The target is a putative auto-transporter adhesin head GIN domain-containing protein from Alistipes putredinis, possibly just one domain of it: MQNLVKASFIISGGSHAKISATCDTASIECSGGSELTLTGASANANIICSGGSRCYAYDFATETATVDISGGSDLEITVTGSLTGDNSGGSHIRYKGTPSYMNINNTGGSTTAAAE

The starting binder is an antibody Fv with a heavy and a light chain: VH: QVQLVQSGAEVKKPGSSVKVSCKASGGTSSDSQVGWVRQAPGQGLEWVGSVYAEYGMANYARKFQGRVTITADKSSNIAYMELTSLRFEDTAVYYCARIGFSPTDSENLWYRKRMDVWGQGTTVTVSS VL: QSALTQPPSASGSPGQSVTISCTGTYNDDGGLDYVSWYQQHAGKVPKLMIFEANKRPSGVPDRFSGSKSGNTASLTVSGLQAEDEADYYCSSLDAIKNRFVFGGGTKLTVL

The two are predicted to dock like this:
Amino acid sequence: MQNLVKASFIISGGSHAKISATCDTASIECSGGSELTLTGASANANIICSGGSRCYAYDFATETATVDISGGSDLEITVTGSLTGDNSGGSHIRYKGTPSYMNINNTGGSTTAAAE
Amino acid sequence: QVQLVQSGAEVKKPGSSVKVSCKASGGTSSDSQVGWVRQAPGQGLEWVGSVYAEYGMANYARKFQGRVTITADKSSNIAYMELTSLRFEDTAVYYCARIGFSPTDSENLWYRKRMDVWGQGTTVTVSS
Amino acid sequence: QSALTQPPSASGSPGQSVTISCTGTYNDDGGLDYVSWYQQHAGKVPKLMIFEANKRPSGVPDRFSGSKSGNTASLTVSGLQAEDEADYYCSSLDAIKNRFVFGGGTKLTVL
Repeated sequence: MQNLVKASFIISGGSHAKISATCDTASIECSGGSELTLTGASANANIICSGGSRCYAYDFATETATVDISGGSDLEITVTGSLTGDNSGGSHIRYKGTPSYMNINNTGGSTTAAAE
Repeated sequence: QVQLVQSGAEVKKPGSSVKVSCKASGGTSSDSQVGWVRQAPGQGLEWVGSVYAEYGMANYARKFQGRVTITADKSSNIAYMELTSLRFEDTAVYYCARIGFSPTDSENLWYRKRMDVWGQGTTVTVSS
Repeated sequence: QSALTQPPSASGSPGQSVTISCTGTYNDDGGLDYVSWYQQHAGKVPKLMIFEANKRPSGVPDRFSGSKSGNTASLTVSGLQAEDEADYYCSSLDAIKNRFVFGGGTKLTVL
């Protein structure tokens, strides 16, 4: 039986990070104008972006993602199953992976759209 | 225009493994999956699992979890299904299929998927 | 994931219409809303006839139609012809888990 592998990353203070991770569950928090480039894969991802932060994760494939994107932040993500969560404060989500289920609550002028 | 061509029939003993290949030709979307469906003699269609070649992500029916591995070689456009610890009830025709999808509908945020192109099938016979 | 229930058989005379049902017990997928139907002649590979509950792929005659109501999707074959004699399977997608399920199949006999 495979062991459950969880990875957590907190990126803040205008930091620029490049992370490669393959795990069962990824927990990501970007804030304070930080930028994250994320590559790899997970079964589950929980992603919080705030404060004008940017998360570039088209090269990070996940089955299930729960997101909370706010404060003029940008998220790029690849999700093959379920993408759910909140998108507020003029923030933008762009997605790949043809998710079979999606439920994003867009408020405050925010947009969620498939990648061009 | 897309065609799927599968490897030839296999005769296997119980407890052994089989690996069936499925080669796609005629252009496919990078976001398409290759799915696997089996049909035992006189029985209906049964979902086995699928793989996204572009992302290396596989999904398996619960019944086969732990015995099946589905992979894809993106450079050759070949997908594989390997089934281990074979039993007599695994005797079936194994089909690969392209899983097509529709763009997101603004009223429903669901990507809709269906098996729109089928391979010719590979007969696997498990006998002692 | 819940099973999809189909009648095991259906029949009609040439020129008549036959409807095959596909009933699911789901609460969280788009499956019954966007069911697919597959035709399989004896000894042949399955062929997609209807997708997204009521859409026809190019090349499928318009006498094949799909609909849904409540927890039941239906395939209607009108103007029955001898070549319509086949097995018909519905399928659905568990959208949360991204997994397919098939109904048990319906053998359609043209009398």

Numbering runs sequentially along each chain, and binder residues are marked heavy or light. Heavy CDR-H2 meets the target around A61, T62, E63, T78 and T80, while CDR-H3 and light CDR-L3 gather on the target's loop from G97 to S100 and the strand residues Y101 and M102. All structures and binding outcomes here are computed, and none has been measured. Each design is compared with the baseline, the best design so far.

Which better describes the design with heavy N to S at position 59 and light I to R at position 96: a stronger binder than the baseline, or a weaker one?

Result: Neither; predicted binding is about equal. The shorter serine loses asparagine's hydrogen bond to target E63, though light R99 now forms a salt bridge there. Light R96 keeps isoleucine's packing on target Y101, adds a hydrogen bond to it and reaches target S82. Gains and losses may cancel, and the starting design remains the baseline.

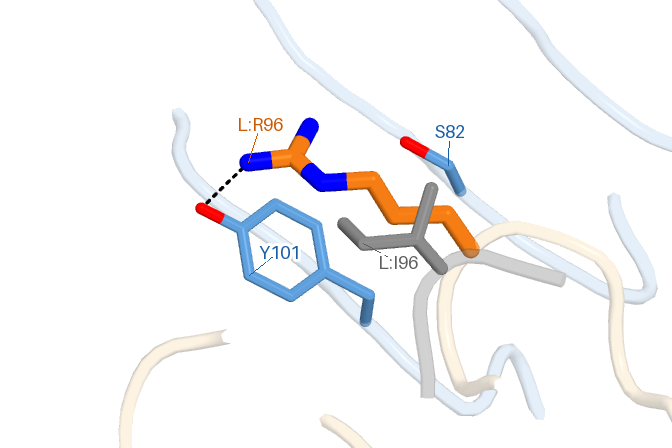
Light I to R at position 96 beside target S82 and Y101, with the old side chain gray, the new one orange and target residues blue. Here and below, any dashes link polar atoms that lie close in one sampled model; a bond that most other predictions lack is treated as absent in the text.

Do heavy Y to F at position 55, N to S at position 59 and Y to N at position 111 compromise recognition of the target?

Result: Yes, predicted recognition is badly compromised, and no reliable complex emerges. In the baseline, heavy Y55 rests on target A61, T78 and G97, and heavy Y111 lies against target T98 and P99. The serine was tolerated in the previous design, so suspicion falls on the tyrosine replacements.

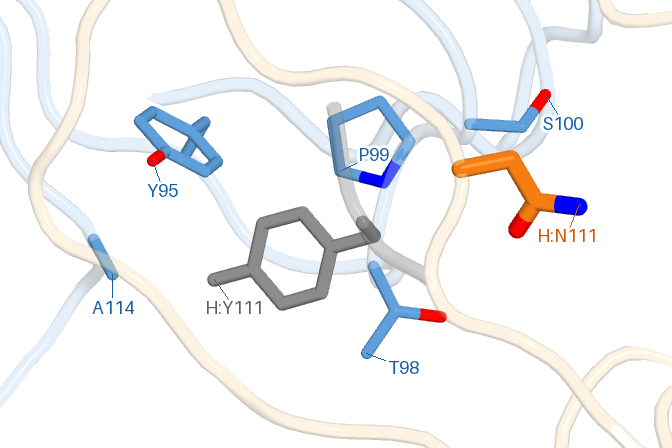
Heavy Y to N at position 111, laid onto the baseline's pose, with target Y95, T98, P99, S100 and A114.

What would you expect from heavy Y to F at position 111 alone?

Result: Expect much weaker binding, with no dependable placement on the target. This CDR-H3 tyrosine shares a backbone hydrogen bond with target P99, and phenylalanine keeps both that backbone and an aromatic ring. The missing hydroxyl seems to matter, although the contacts do not show why.

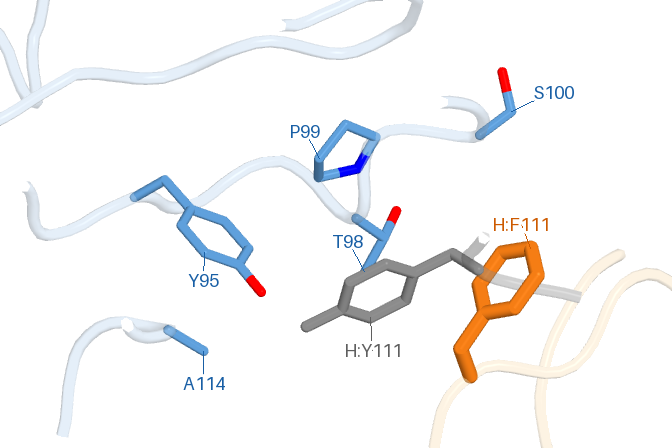
Heavy Y to F at position 111, laid onto the baseline's pose, near target T98, P99 and S100.

Do heavy Y to T at position 52, heavy T to D at position 104 and light L to S at position 93 leave the target bound more firmly?

Result: No, far less firmly in the prediction, which finds no convincing arrangement. Heavy Y52 lies on target T80 and hydrogen-bonds to T98, a span threonine probably cannot cover. Heavy T104 has no steady contact and light L93 only grazes target S100, but neither mutation can be cleared.

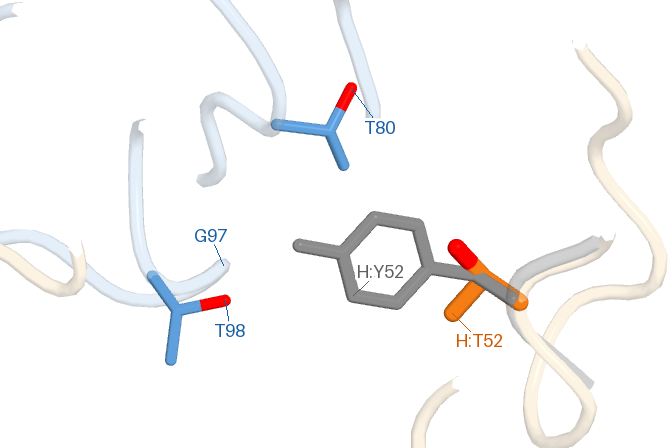
Heavy Y to T at position 52, laid onto the baseline's pose, with target T80, G97 and T98.

Is the design with heavy Y to Q at position 111 and light A to S at position 95 a stronger binder or a weaker one?

Result: A much weaker one, as modelled, with its position uncertain. Glutamine offers polarity but no ring to lay against target T98 and P99. Light A95 sits against target S100 and bonds to it through its backbone; serine's effect there cannot be separated out.

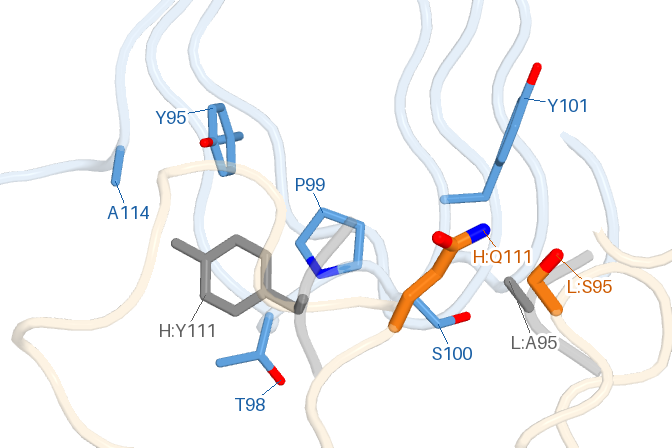
Heavy Y to Q at position 111 and light A to S at position 95, laid onto the baseline's pose, near target T98 through Y101.

Does heavy Y to D at position 111 compromise recognition?

Result: Yes, predicted recognition drops sharply, and the binder finds no settled place. Aspartate puts a short, charged group where a broad ring covered target T98 and P99, probably a poor match for proline's nonpolar surface.

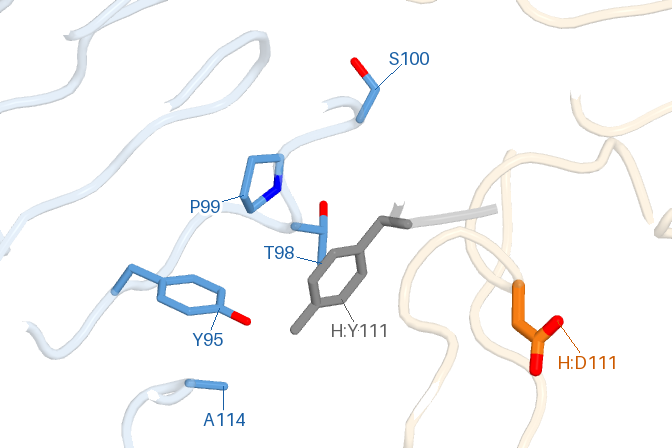
Heavy Y to D at position 111, laid onto the baseline's pose, near target T98, P99 and S100.

What would you expect from heavy L to M at position 109 together with Y to M at position 111?

Result: Expect far weaker binding, again without a trustworthy complex. Heavy L109 touches target M102 in the baseline, and methionine is a mild substitute for it. Losing heavy Y111 is the likelier cause, since even phenylalanine does not preserve its role.

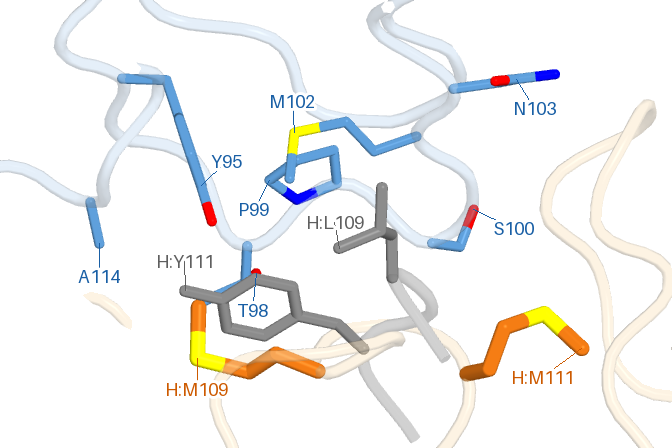
Heavy methionines at positions 109 and 111, laid onto the baseline's pose, near target T98, P99 and M102.

Do heavy Y to W at position 55 and L to Y at position 109 give a firmer hold on the target?

Result: No, the computed hold is much looser, and the binding geometry is unresolved. Both side chains grow, one facing target A61, T78 and G97, the other target M102. Crowding at either spot is plausible.

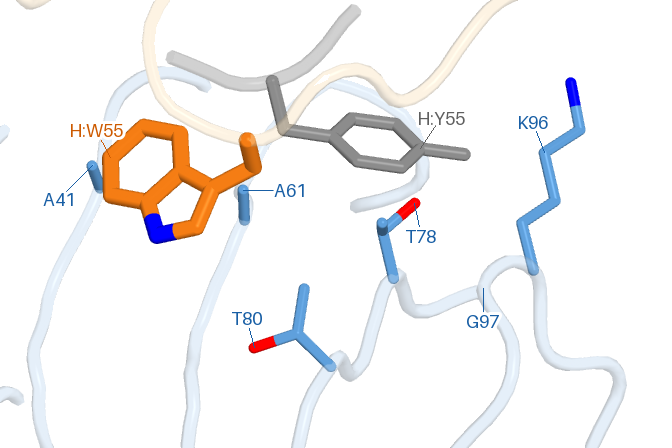
Heavy Y to W at position 55 near target A61, T78, T80 and G97.

Which better describes the design with light L to G at position 93: stronger or weaker?

Result: Much weaker, by prediction, with no credible fit. The leucine only brushes target S100, so direct contact explains little. It may support the shape of CDR-L3, which would also fit the earlier loss in the design carrying serine here.

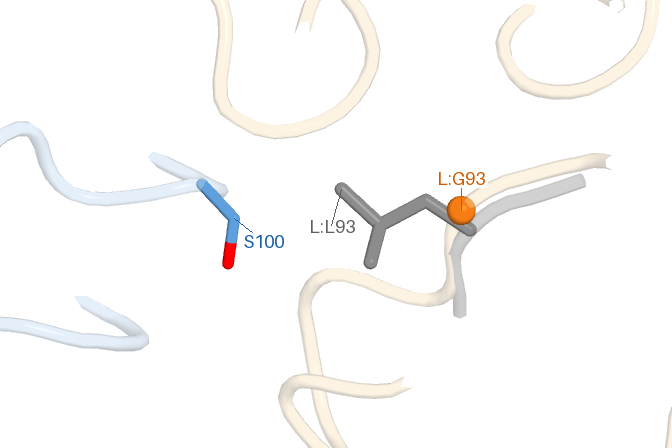
Light L to G at position 93, laid onto the baseline's pose, with target S100.

Does heavy L to F at position 109 compromise recognition?

Result: No, predicted recognition is essentially unaffected. Leucine's packing on target M102 gives way to a backbone hydrogen bond with target Y95. This position can apparently accommodate a ring, but the baseline stays as it is.

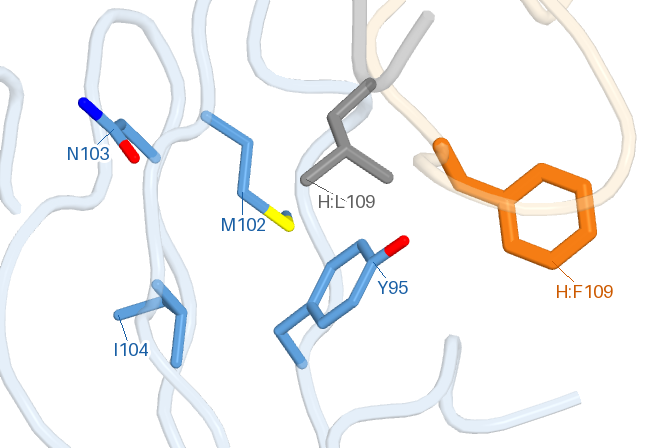
Heavy L to F at position 109 with target Y95, M102, N103 and I104.

What would you expect from heavy M to F at position 57, heavy Y to S at position 111 and light N to Y at position 98?

Result: Expect much weaker binding, with no reliably modelled interface. Rigid rings replace heavy M57, against target A61 and T62, and light N98, against target G81. Either might crowd the site, though losing heavy Y111 could account for the drop by itself.

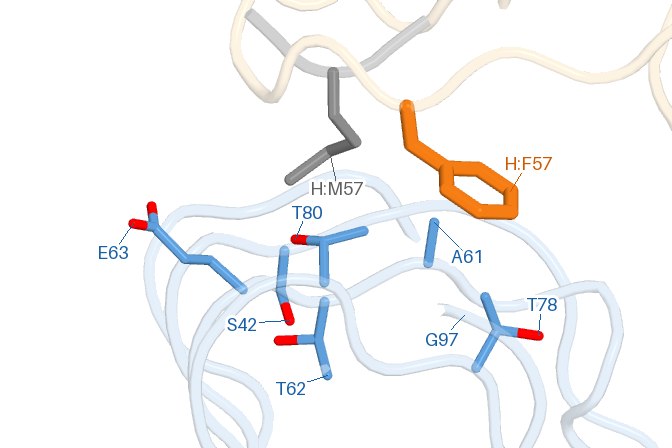
Heavy M to F at position 57 near target A61, T62, E63 and T80.

Does heavy W to S at position 110 leave the target bound more firmly?

Result: Yes, more firmly in the prediction, and this design becomes the baseline. Tryptophan leaned on target Y101; serine touches both Y101 and M102, and light D29 now reaches Y101 too. Removing bulk may let CDR-H3 settle closer to this strand.

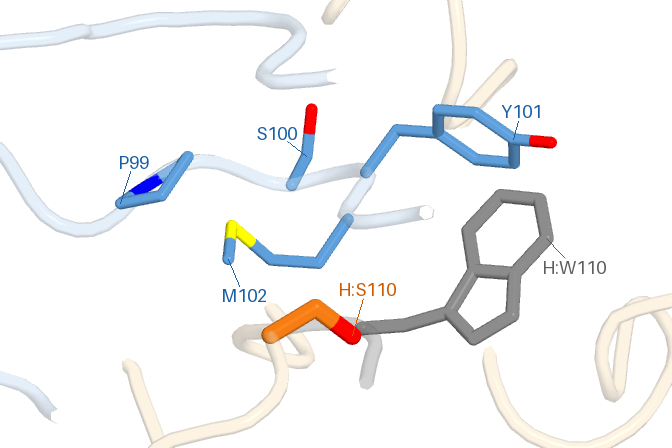
Heavy W to S at position 110 with target P99, S100, Y101 and M102.

Is the design with heavy S to F at position 29, heavy M to L at position 57 and light Y to L at position 34 a stronger binder or a weaker one?

Result: A stronger one, as computed, and all three mutations carry forward. Heavy L57 keeps the current baseline's contacts with target A61, T62 and T80 and adds E63, which heavy N59 also now packs against. Branched leucine may fill this patch better. Heavy position 29 has no steady contact either way, and light position 34 gives up a hydrogen bond to the backbone of target S100. No single mutation can take the credit.

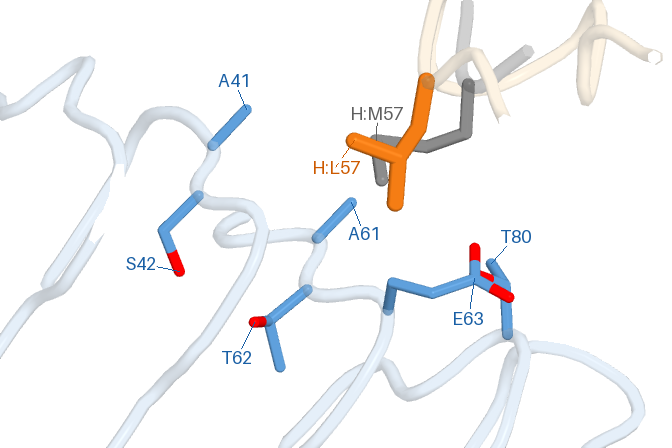
Heavy M to L at position 57 near target A61, T62, E63 and T80.

Does heavy Y to K at position 52 compromise recognition?

Result: Yes, predicted recognition suffers greatly. Lysine still touches target T80 and hydrogen-bonds to T98, but loses tyrosine's packing on G97. Heavy L57 and N59 lose target E63, and new contacts from heavy Y55 and light A95 do not compensate. A flat ring probably suits the exposed backbone at glycine better than a flexible, charged chain.

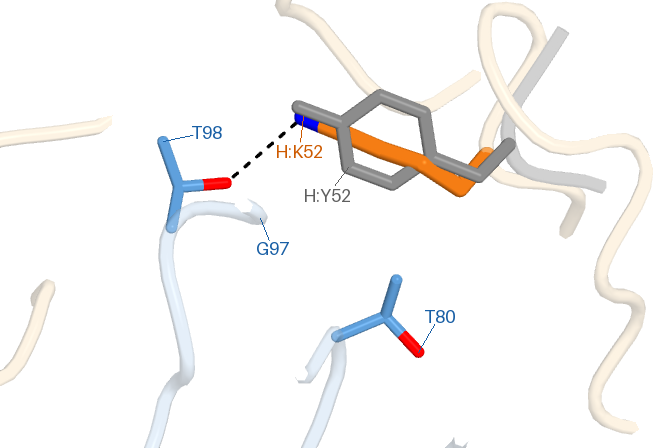
Heavy Y to K at position 52 with target T80, G97 and T98.

What would you expect from heavy S to G at position 106 and L to I at position 109?

Result: Expect stronger binding; this pair enters the baseline. Heavy position 106 makes no steady contact, and position 109 has a backbone hydrogen bond to target Y95 both before and after. The contacts leave the gain unexplained, though glycine's freedom or isoleucine's branching might favor a suitable CDR-H3 shape.

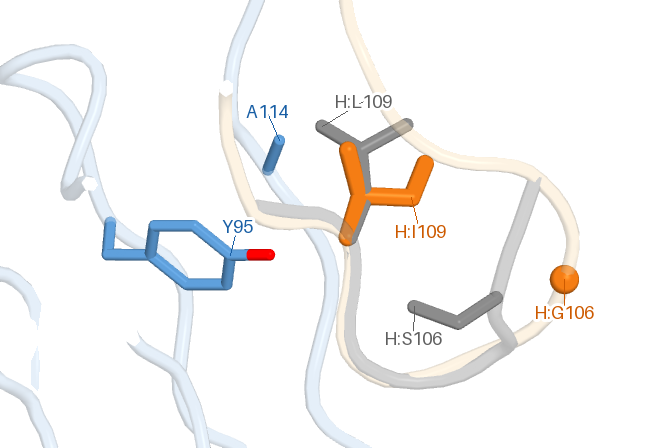
Heavy L to I at position 109 and S to G at position 106, with target Y95 and A114.

Do heavy Y to F at position 55, heavy F to Y at position 101 and light N to I at position 98 leave the target bound more firmly?

Result: No, less firmly, as modelled, so the baseline stands. Heavy F55 keeps target A61 but trades T78 for D59, while heavy position 101 stays on target T98. Light I98 loses asparagine's hydrogen bond to the target T80 backbone and its packing on S100, and light A95 also stops packing on S100. Losing the polar amide is a plausible cause, though it is not isolated.

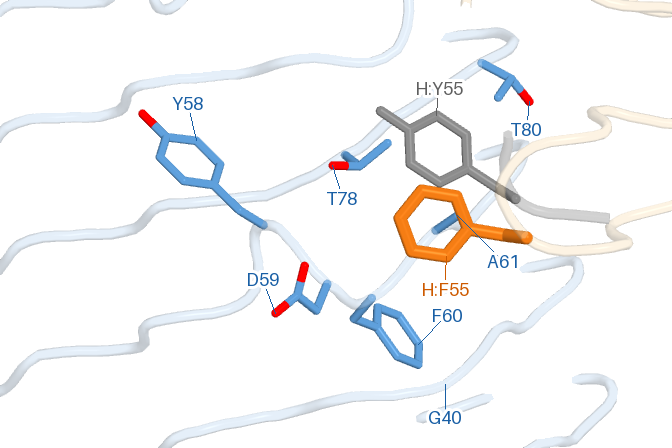
Heavy Y to F at position 55 near target D59, A61, T78 and T80.

The best design overall carries heavy F29, L57, G106, I109 and S110 with light L34. It has a confidently modelled interface and is predicted to bind far better than the start: VH: QVQLVQSGAEVKKPGSSVKVSCKASGGTFSDSQVGWVRQAPGQGLEWVGSVYAEYGLANYARKFQGRVTITADKSSNIAYMELTSLRFEDTAVYYCARIGFSPTDGENISYRKRMDVWGQGTTVTVSS VL: QSALTQPPSASGSPGQSVTISCTGTYNDDGGLDLVSWYQQHAGKVPKLMIFEANKRPSGVPDRFSGSKSGNTASLTVSGLQAEDEADYYCSSLDAIKNRFVFGGGTKLTVL

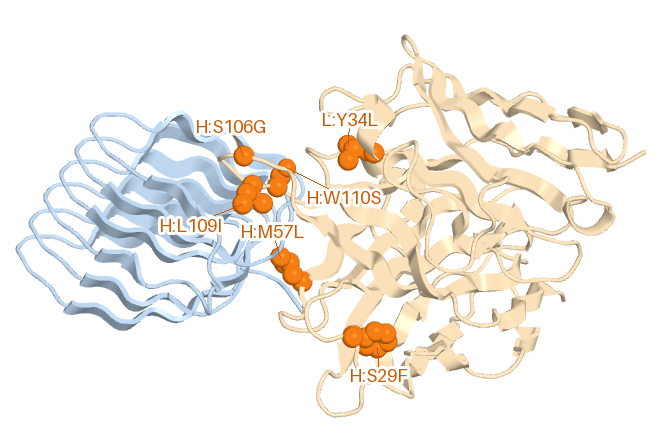
The final complex, target pale blue and binder pale orange, with side chains that differ from the start as orange spheres.

For this target, the predictions favor tyrosine at heavy 111 against target T98 and P99, and tyrosine at heavy 52 across target T80, G97 and T98. Around the same loop, heavy F101 lies on T98 and heavy K113 bonds to its backbone. A small serine is favored at heavy 110 beside target Y101 and M102. With less certainty, since they were changed in groups, the predictions favor leucine at heavy 57 and tyrosine at heavy 55 near target A61, isoleucine at heavy 109, and asparagine at light 98 for the target T80 backbone. Light A95 and I96 add backbone bonds to target S100 and S82.

The predictions disfavor replacing heavy Y111, even with phenylalanine, putting lysine at heavy 52, restoring tryptophan at heavy 110, or stripping light L93 down to glycine, however little of the target it touches.